Changing a nanobody against an NAD-dependent epimerase/dehydratase

The target is a protein of the NAD-dependent epimerase/dehydratase family from Campylobacterales, and the sequence used may be a single domain of it.

Target sequence: MKYNNINFNKKTILITGGAGFIGSNLAFYFQKNFPESKVVVLDCFRSGETFSNGNLKSFGHFKNLLGFNGIIISGDINDKKLLKSLENNYKFDYIFHQAAISDTTAIEQDIMIKTNVNAYEDLLKIAIKHRANMIYASSAATYGDSDRFEVGFEKPNNVYGFSKVMMDNITYEYLKKDLPISIVGLKYFNVYGPKEFFKNKTASMVVQFGHQILKGLTPKLFEGSDKILRDFIYIEDIIQANIKACKPKKSGVYNVGTG

Starting nanobody (VHH): QVQLQESGGGLVQAGGSLRLSCAASGSTVSTAFVTWYRQAPGKQREWVATMTPEGQGFYASSVEGRFTLSRDNAKNTVYLQMNSLKPEDTAVYYCNLFRGTSTYWGQGTQVTVSS

Here is the predicted structure of the unmutated complex.
């Protein structure tokens, strides 16, 4: 299913975090619907490294990209030489920035800010140079303790949520200028709720389930737990929002997944 | 018409202290994210610390335990108390105010830490 009228064939697309849940589904969306698109996935992949709370630093997994025919680059978005190489070797038309540390219980502030905030600005400079529209992952975690889930009423209560507020601040700073690109931040709601798809055995099932929907098969071919079906519905909405954000009416930051 | 004025910079010996001030007019610090950045010559701008509207402070690990944010709402000012200063802290320090979808910068104040 195609979510807009843009022909992505012969376009070059960067997906950071492309071995993660959202990123891999974006990659396969382009592969299925636009087989002449040049899709470049960048991910640092799972390494077993953990934060002080015991949680993994990266959830990117090679199994999420089984059957992907595009370009796969293993690397860290904090690597300045890697980013310069990407800038020089490609001409991007769209950048989907999904790479982030998403652990809301992690306390390592320096790596959180370096990864979520500093690397975003570096990628944004590449987007401007290439005239590539930027679509980046913001978060409902920015709202934190807020009673109001509206842009401008953010009350983050952890370093992750705060890092996403800082990304949004960078976006608004750049939007003061007359830019040759659009910038859209998507605050994902409810993506954190159905996390069972990212547990052990089910991560590969989620990718396979997504592939079957993109092939036009009915969800009952993948009948399993209600959790798996529910999480698949959310990922389809997230993918649709990302694709629609490629041709926005206005640059800015928007809520996604609240109904 | 939002304006930010940084002050309190200067030359200090290693191990010394300075207090930076970010005074705002045209916007209220208690409803904004107020962030200190610093930039050394030839380097990218580096995040130092942020005061949230709720008064919570977030700090870069390089300054945590040495630098402390505080706020005086009556003076509409955020402070950065910098203790145990090191030569590596030498930079121009900038204040940023982010409220809603609007962001503003001060002109910066120089901090120089001699060994």
């Amino acid at each position: 299913m195609k979510y807009n009228n843009i022909n992505f064939n012969k376009k070059t697309i960067l997906i950071t975090g492309g071995a993660g849940f959202i990123g891999s589904n974006l990659a396969f969306y382009f592969q299925k619907n636009f087989p002449e698109s040049k899709v470049v996935v960048l991910d640092c992949f799972r390494s077993g490294e953990t934060f002080s709370n015991g949680n993994l630093k990266s959830f990117g997994h090679f199994k999420n990209l089984l059957g992907f025919n595009g370009i796969i680059i293993s690397g860290d978005i904090n690597d300045k030489k890697l980013l310069k190489s990407l800038e020089n070797n490609y001409k991007f038309d769209y950048i989907f920035h999904q790479a982030a540390i998403s652990d809301t219980t992690a306390i390592e502030q320096d790596i959180m800010i370096k990864t979520n905030v500093n690397a975003y600005e570096d990628l944004l400079k590449i987007a401007i140079k290439h005239r590539a529209n930027m679509i980046y992952a913001s978060s409902a975690a920015t709202y934190g303790d807020s009673d109001r889930f509206e842009v401008g009423f953010e009350k983050p209560n952890n370093v992750y949520g705060f890092s996403k507020v800082m990304m949004d601040n960078i976006t608004y700073e750049y939007l003061k200028k007359d830019l040759p690109i659009s910038i859209v931040g998507l605050k994902y709601f409810n993506v954190y709720g159905p996390k069972e798809f990212f547990k052990n055995k089910t991560a590969s099932m989620v990718v396979q389930f997504g592939h079957q929907i993109l092939k036009g098969l009915t969800p009952k071919l993948f009948e399993g737990s209600d959790k798996i079906l529910r999480d698949f519905i959310y990922i389809e909405d997230i993918i649709q929002a990302n694709i629609k954000a490629c041709k926005p009416k206005k640059s800015g930051v928007y809520n996604v997944g609240t109904g | 018409q939002v304006q930010l004025q940084e002050s309190g910079g200067g030359l200090v010996q290693a191990g010394g202290s300075l207090r930076l001030s970010c005074a705002a007019s045209g916007s209220t610090v208690s409803t904004a994210f107020v962030t200190w950045y610093r930039q050394a010559p030839g380097k990218q701008r580096e995040w130092v610390a942020t005061m949230t509207p709720e008064g919570q402070g977030f700090y870069a690990s390089s300054v945590e335990g040495r630098f402390t944010l505080s706020r005086d709402n009556a003076k509409n000012t955020v402070y950065l108390q910098m203790n145990s200063l090191k030569p590596e802290d030498t930079a121009v320090y900038y204040c940023n105010l982010f409220r809603g979808t609007s962001t503003y910068w001060g002109q910066g104040t120089q901090v120089t830490v001699s060994s």

The site is largely helical. Target residues Val159, Phe162, Val165 and Met166 offer a hydrophobic surface, which continues into the more polar Asn169, Tyr172, Glu173 and Lys176. Helical Gln109 and Asp110 also contribute, as do loop residues including Val151 to Asn158 and Lys250.

Both chains are numbered sequentially, without an antibody numbering scheme. Every change is made to the nanobody, and each round is compared with the current lead, the best design so far. All structures and binding effects are computed, not measured, and may be mistaken.

Round 1. Tyr59Ile in CDR2 and Asn96Gln in CDR3 are together predicted to be harmful. In the starting design, the backbone of Tyr59 hydrogen-bonds to the target's Gln109, and Asn96 bonds to its Asn169. Isoleucine's branching could disturb that backbone, while glutamine moves the amide farther out. The variant has no reliable pose to distinguish these possibilities, and the starting design remains the current lead.

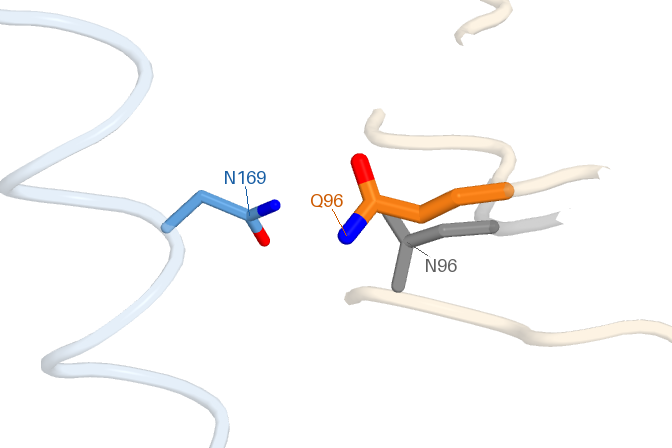
Asn96Gln beside Asn169, with the old side chain gray, the new one orange and the target's residues blue. Each close-up shows one of several predicted models, with close polar atoms joined by dashes; only those that persist from model to model count as bonds in the text.

Round 2. With Thr101Ile in CDR3, computed binding goes down. Thr101 rests against the target's Tyr172, and isoleucine replaces its hydroxyl with more hydrocarbon. The model cannot place this variant with confidence, but the result suggests that added hydrophobicity is not enough beside this tyrosine. The change is dropped.

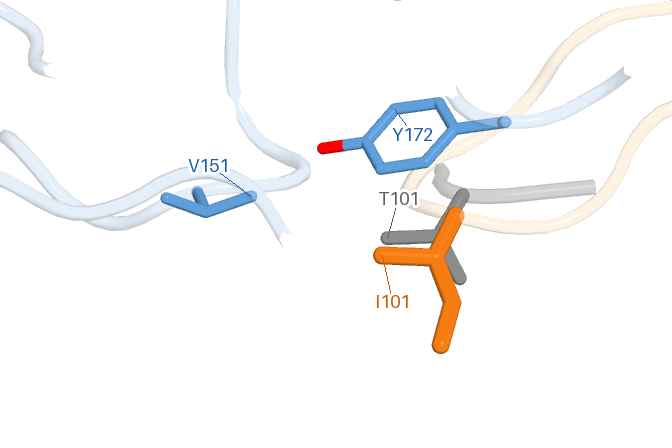
Thr101Ile with target residues Val151 and Tyr172.

Round 3. Phe58Tyr in CDR2, paired with Phe98Thr in CDR3, is far inferior by the score. Phe58 lies against the target's Val159 and Phe162, while Phe98 spreads across its Val165, Asp168, Asn169 and Tyr172. Tyrosine keeps the ring, but threonine is too small to cover the same surface. That makes position 98 the likelier cause, though the paired changes and uncertain pose leave this an inference. Neither is kept.

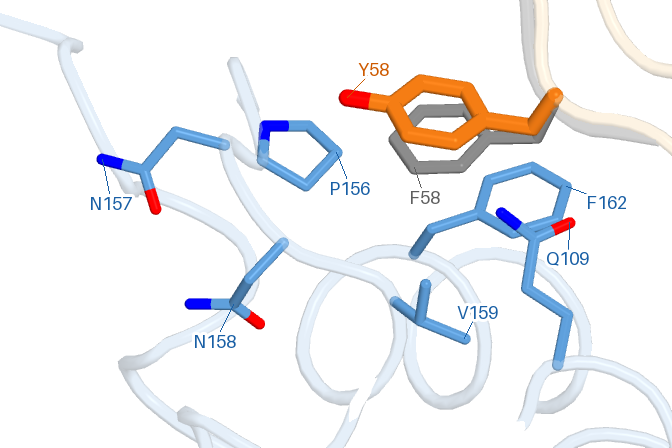
Phe58Tyr laid onto the earlier design's pose, near target residues Gln109, Val159 and Phe162.

Round 4. Glu54Gln and Phe58Lys, both in CDR2, send computed binding sharply down. Glu54 touches the target's Lys155, and glutamine keeps its shape while removing the charge. Lysine at 58 puts a flexible, charged chain where a ring meets the target's Val159 and Phe162, plausibly a poor match for that hydrophobic patch. No dependable pose confirms this, and the pair is discarded.

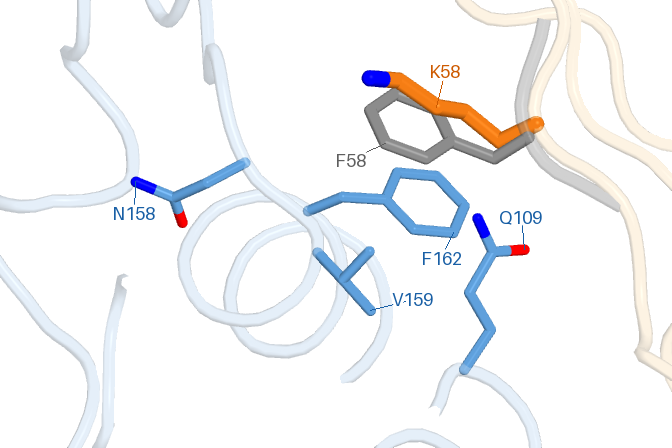
Phe58Lys laid onto the earlier design's pose, with target residues Gln109, Asn158, Val159 and Phe162.

Round 5. Thr101Arg in CDR3 is predicted to be helpful. Threonine only leans on the target's Tyr172, whereas arginine packs against it, hydrogen-bonds to it and also reaches the target's Val151. A long chain with a flat, polar tip seems to supply what isoleucine could not. Although framework Gln44 loses its hydrogen bond to the target's Lys80, this variant becomes the current lead.

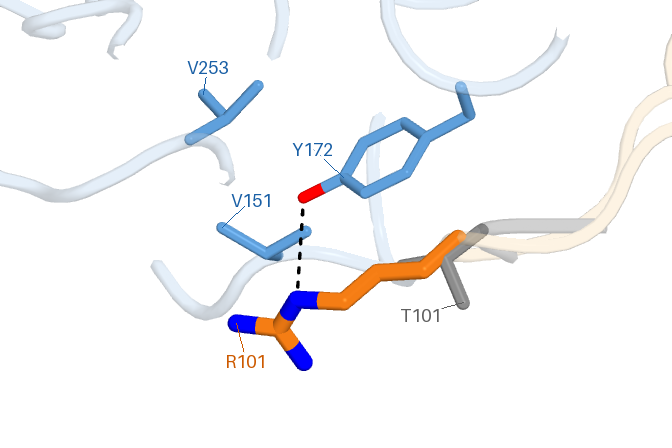
Thr101Arg among target residues Val151, Tyr172 and Val253.

Round 6. The CDR3 changes Phe98Ile and Arg101Tyr are predicted to be very harmful in combination. Isoleucine removes the ring that lies over the target's Val165 and Asn169, and tyrosine replaces arginine's flexible reach toward Val151 and Tyr172 with a rigid group. Either could matter, and the modelled placement is too uncertain to say which. The current lead stands.

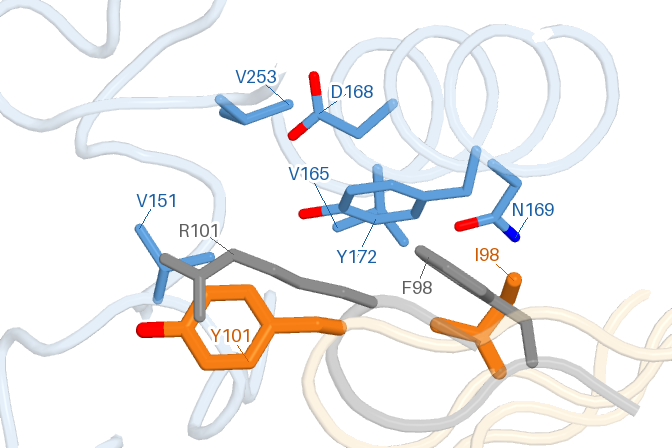
Arg101Tyr and Phe98Ile with target residues including Val151, Val165, Asn169 and Tyr172.

Round 7. Computed binding goes steeply down with Tyr59Val in CDR2 and Arg101Lys in CDR3. Tyr59 only grazes the target's Gln109 in the current lead, so its contacts explain little, though its ring may support the nanobody itself. Lysine retains the positive charge but lacks the flat guanidinium group with which arginine can engage Tyr172. With no trustworthy pose, both explanations are tentative, and both changes are left behind.

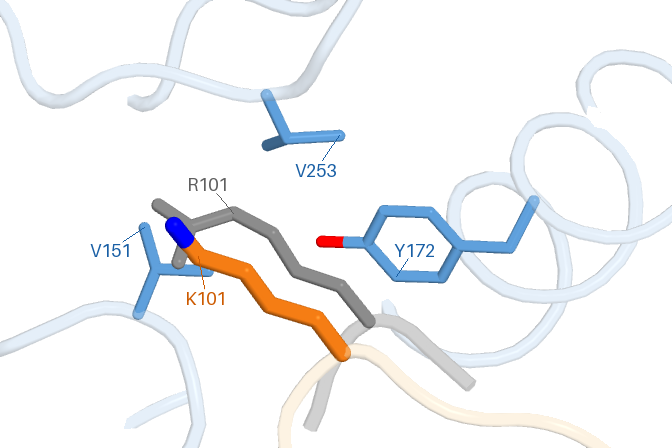
Arg101Lys near target residues Val151, Tyr172 and Val253.

Round 8. Thr50Ile with Glu54Tyr, both in CDR2, gives a design that is much inferior by the score. Thr50 sits against the target's Phe162, and Glu54 against its Lys155. Each replacement is larger and more hydrophobic, so crowding or the loss of a useful polar group could be responsible. The prediction settles on no clear arrangement, and the pair is set aside.

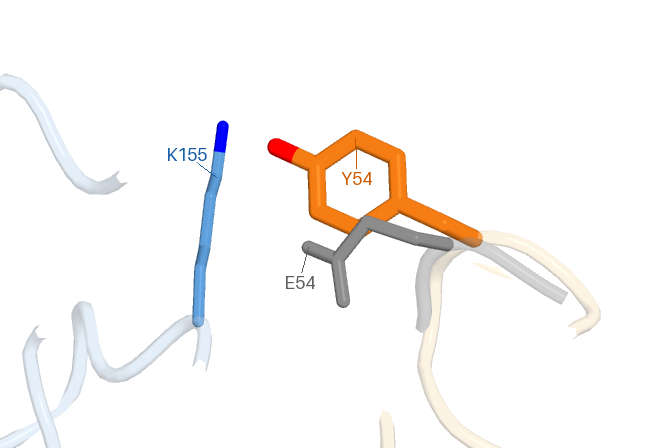
Glu54Tyr laid onto the earlier design's pose, beside the target's Lys155.

Round 9. Phe98Leu and Thr103Ala in CDR3 are predicted to do considerable harm. Thr103 hydrogen-bonds to the target's Asn169, packs against Tyr172, Glu173 and Lys176, and bonds to Lys176 through its backbone. Alanine has no hydroxyl and less bulk, while leucine lacks Phe98's broad face. Both probably thin the contact along this helix, although the variant's pose is unresolved. Neither goes forward.

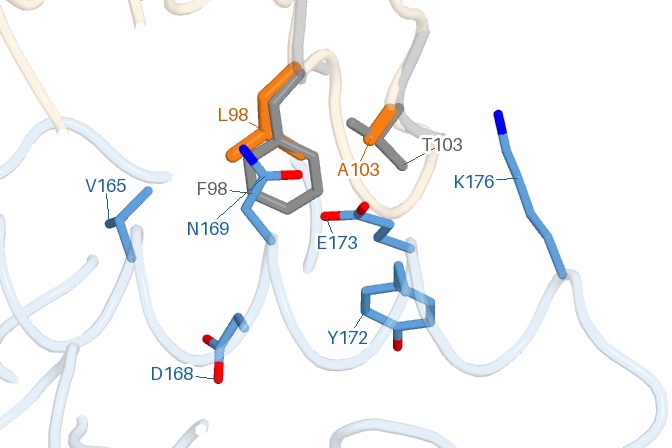
Phe98Leu and Thr103Ala laid onto the earlier design's pose, along target residues Val165 to Lys176.

Round 10. Thr50Trp in CDR2 makes computed binding go far down. The small threonine fits against the target's Phe162, which the nanobody's Trp47 and Phe58 also touch. No credible pose emerges, but there may simply be no room for another large ring. Because this change comes alone, the loss can be assigned to position 50, and threonine stays.

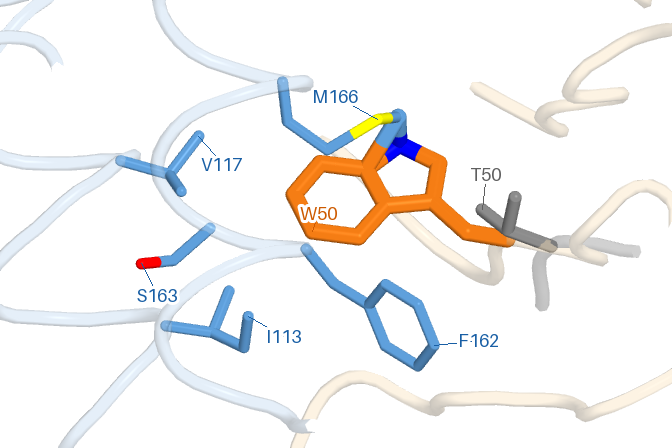
Thr50Trp with target residues Ile113, Val117, Phe162, Ser163 and Met166.

Round 11. Arg101Ser together with Thr103Asn, both in CDR3, is markedly inferior by the score. Serine is too short to reproduce arginine's span across the target's Val151 and Tyr172. Asparagine can hydrogen-bond, but its shape differs from that of the threonine nestled between the target's Asn169 and Lys176. The model gives no firm placement, and the current lead is unchanged.

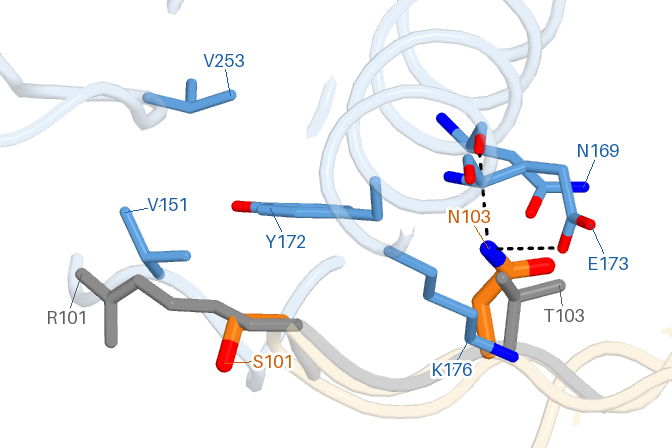
Thr103Asn and Arg101Ser with target residues including Val151, Asn169, Tyr172 and Lys176.

Round 12. Arg101Ser, now with Thr103Ser, is predicted to be strongly harmful. Serine at 103 preserves a hydroxyl that could meet the target's Asn169, giving up only a methyl group. Since even this mild substitution accompanies a large drop, the shared loss of Arg101 is a reasonable suspect. Neither change is isolated, however, and the pose is again doubtful. Both are rejected.

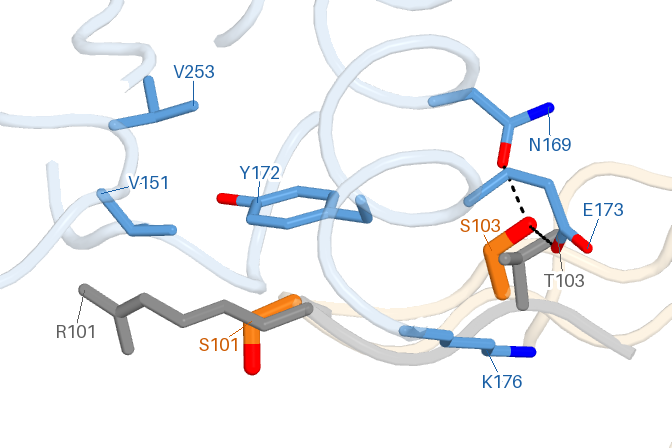
Thr103Ser and Arg101Ser with target residues including Val151, Asn169, Tyr172 and Glu173.

Round 13. When Thr50Asp in CDR2 joins Phe98Tyr in CDR3, computed binding goes down a long way. Aspartate brings a charge to the contact with the target's Phe162, where shedding water would be costly. Tyrosine adds a hydroxyl to a ring already close to the target's helix from Val165 to Tyr172. Lacking a convincing pose, the variant does not separate these effects, and it is not retained.

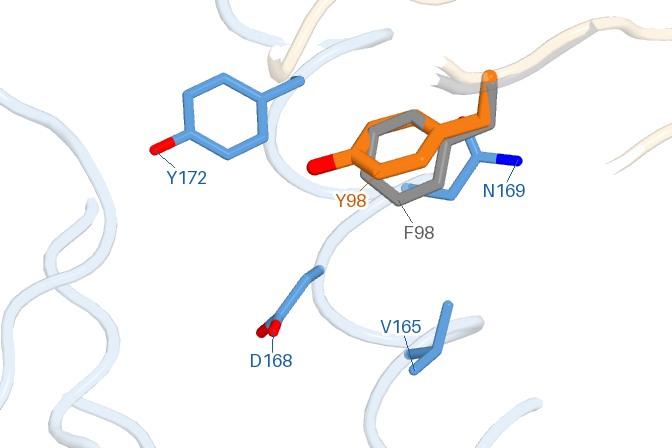
Phe98Tyr laid onto the earlier design's pose, with target residues Val165, Asp168, Asn169 and Tyr172.

Round 14. Glu54Gln and Gln56Lys in CDR2 are superior by the score. Gln54 keeps the packing against the target's Lys155 and adds hydrogen bonds to the backbone of Lys155 and Pro156. Its amide can donate to backbone carbonyls, as a charged glutamate cannot. Gln56 only brushes the target's Pro156, whereas Lys56 bonds to the backbone of Asn157. The pair shares the credit and enters the current lead, which also points to Phe58Lys as the likelier problem in round 4.

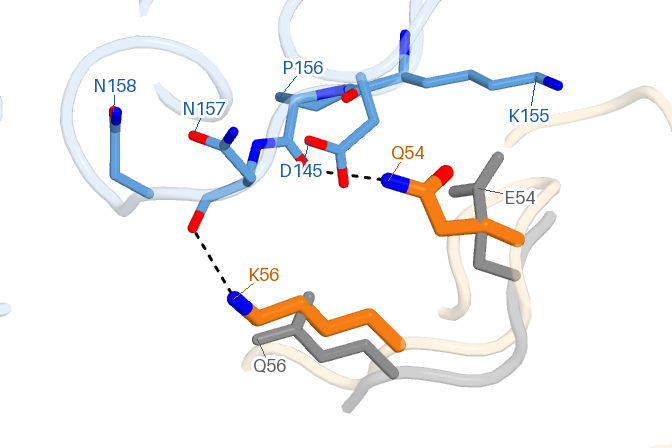
Glu54Gln and Gln56Lys with the target's Asp145 and Lys155 to Asn158.

Round 15. Phe58Tyr in CDR2 and Asn96Tyr in CDR3 are jointly predicted to be helpful. Tyr58 stays on the target's Val159 and Phe162 and trades contact with Asn158 for Gln109. Tyr96 still hydrogen-bonds to the target's Asn169, but also packs against it and bonds to Glu173, apparently benefiting from its longer reach.

Elsewhere, the nanobody's Arg99 meets Gly152 and Thr103 gains a bond to Glu173. Against this, Trp47 leaves Ile113, Lys56 loses its bond to Asn157, Ser61 loses its backbone bond to Asp110, and Arg101 comes near the like charge of the target's Lys250. Both changes join the current lead, with neither's share of the gain established.

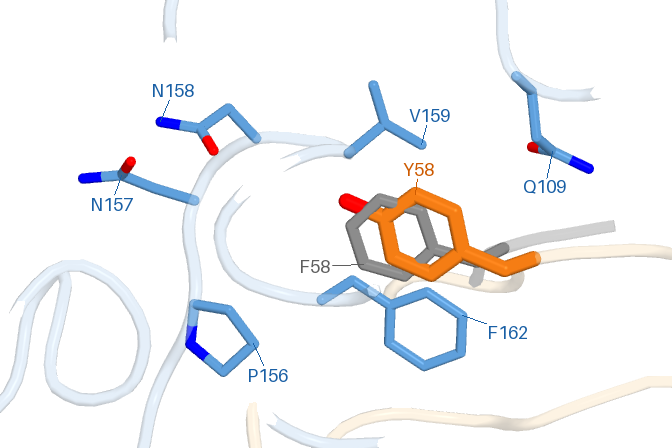
Phe58Tyr with target residues including Gln109, Asn158, Val159 and Phe162.

Round 16. Tyr59Ile in CDR2 plus Tyr96Asp in CDR3 takes computed binding a long way down. Tyr59's backbone bonds to the target's Gln109, and Tyr96 bridges its Asn169 and Glu173. Aspartate is much shorter and could be repelled by Glu173. The pose is unreliable, however, and Tyr59Ile also features in the loss in round 1, so either may contribute. The current lead is kept.

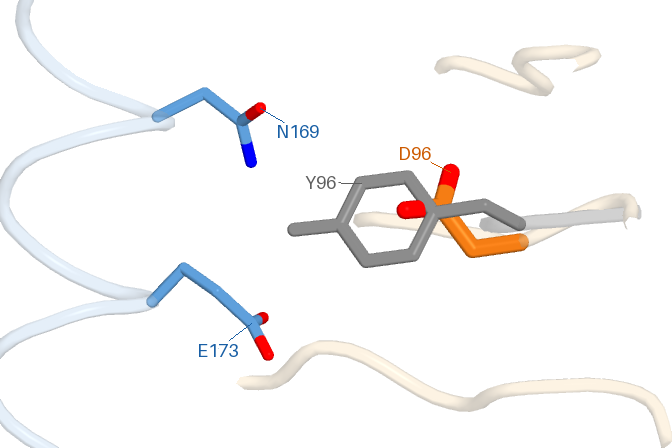
Tyr96Asp laid onto the earlier design's pose, near target residues Asn169 and Glu173.

The best design overall comes from round 15 and carries Glu54Gln, Gln56Lys, Phe58Tyr, Asn96Tyr and Thr101Arg. It is far superior to the start by the score, and its interface is predicted with confidence.

Final sequence: QVQLQESGGGLVQAGGSLRLSCAASGSTVSTAFVTWYRQAPGKQREWVATMTPQGKGYYASSVEGRFTLSRDNAKNTVYLQMNSLKPEDTAVYYCYLFRGRSTYWGQGTQVTVSS

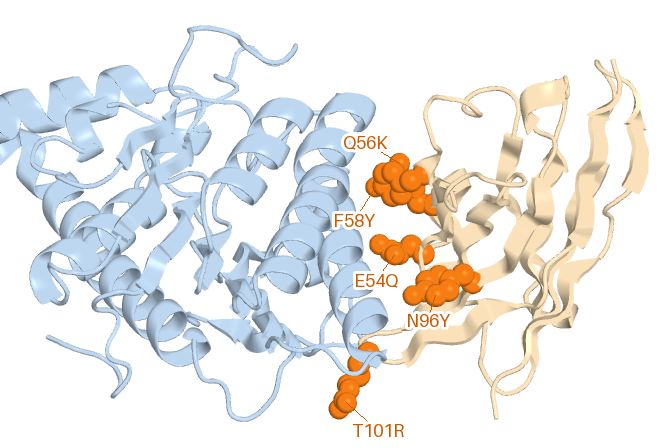
The whole final complex, with the target pale blue, the nanobody pale orange and the side chains that differ from the start as orange spheres.

The predictions favor a binder that covers the target's hydrophobic surface with aromatic rings. The nanobody's Trp47 and Tyr58 meet Phe162, with a small, uncharged Thr50 alongside, while Phe33 and Phe98 cover Val165. The polar stretch of the helix appears to want hydrogen-bonding groups of suitable reach: Tyr96 for Asn169 and Glu173, Thr103 for Glu173 and Lys176, and Trp105 for Glu173.

At the edges, the predictions favor arginine at binder position 101 against the target's Tyr172, despite nearby Lys250, and glutamine at 54 for the loop backbone at Lys155 and Pro156. Lys56 is less well supported, since its bond does not persist.

The clearest changes to avoid are tryptophan at 50 and isoleucine at 101, each predicted to be harmful alone. Paired changes also argue, less directly, against a charge at 50, 58 or 96 and against replacing Tyr59, Phe98, Arg101 or Thr103.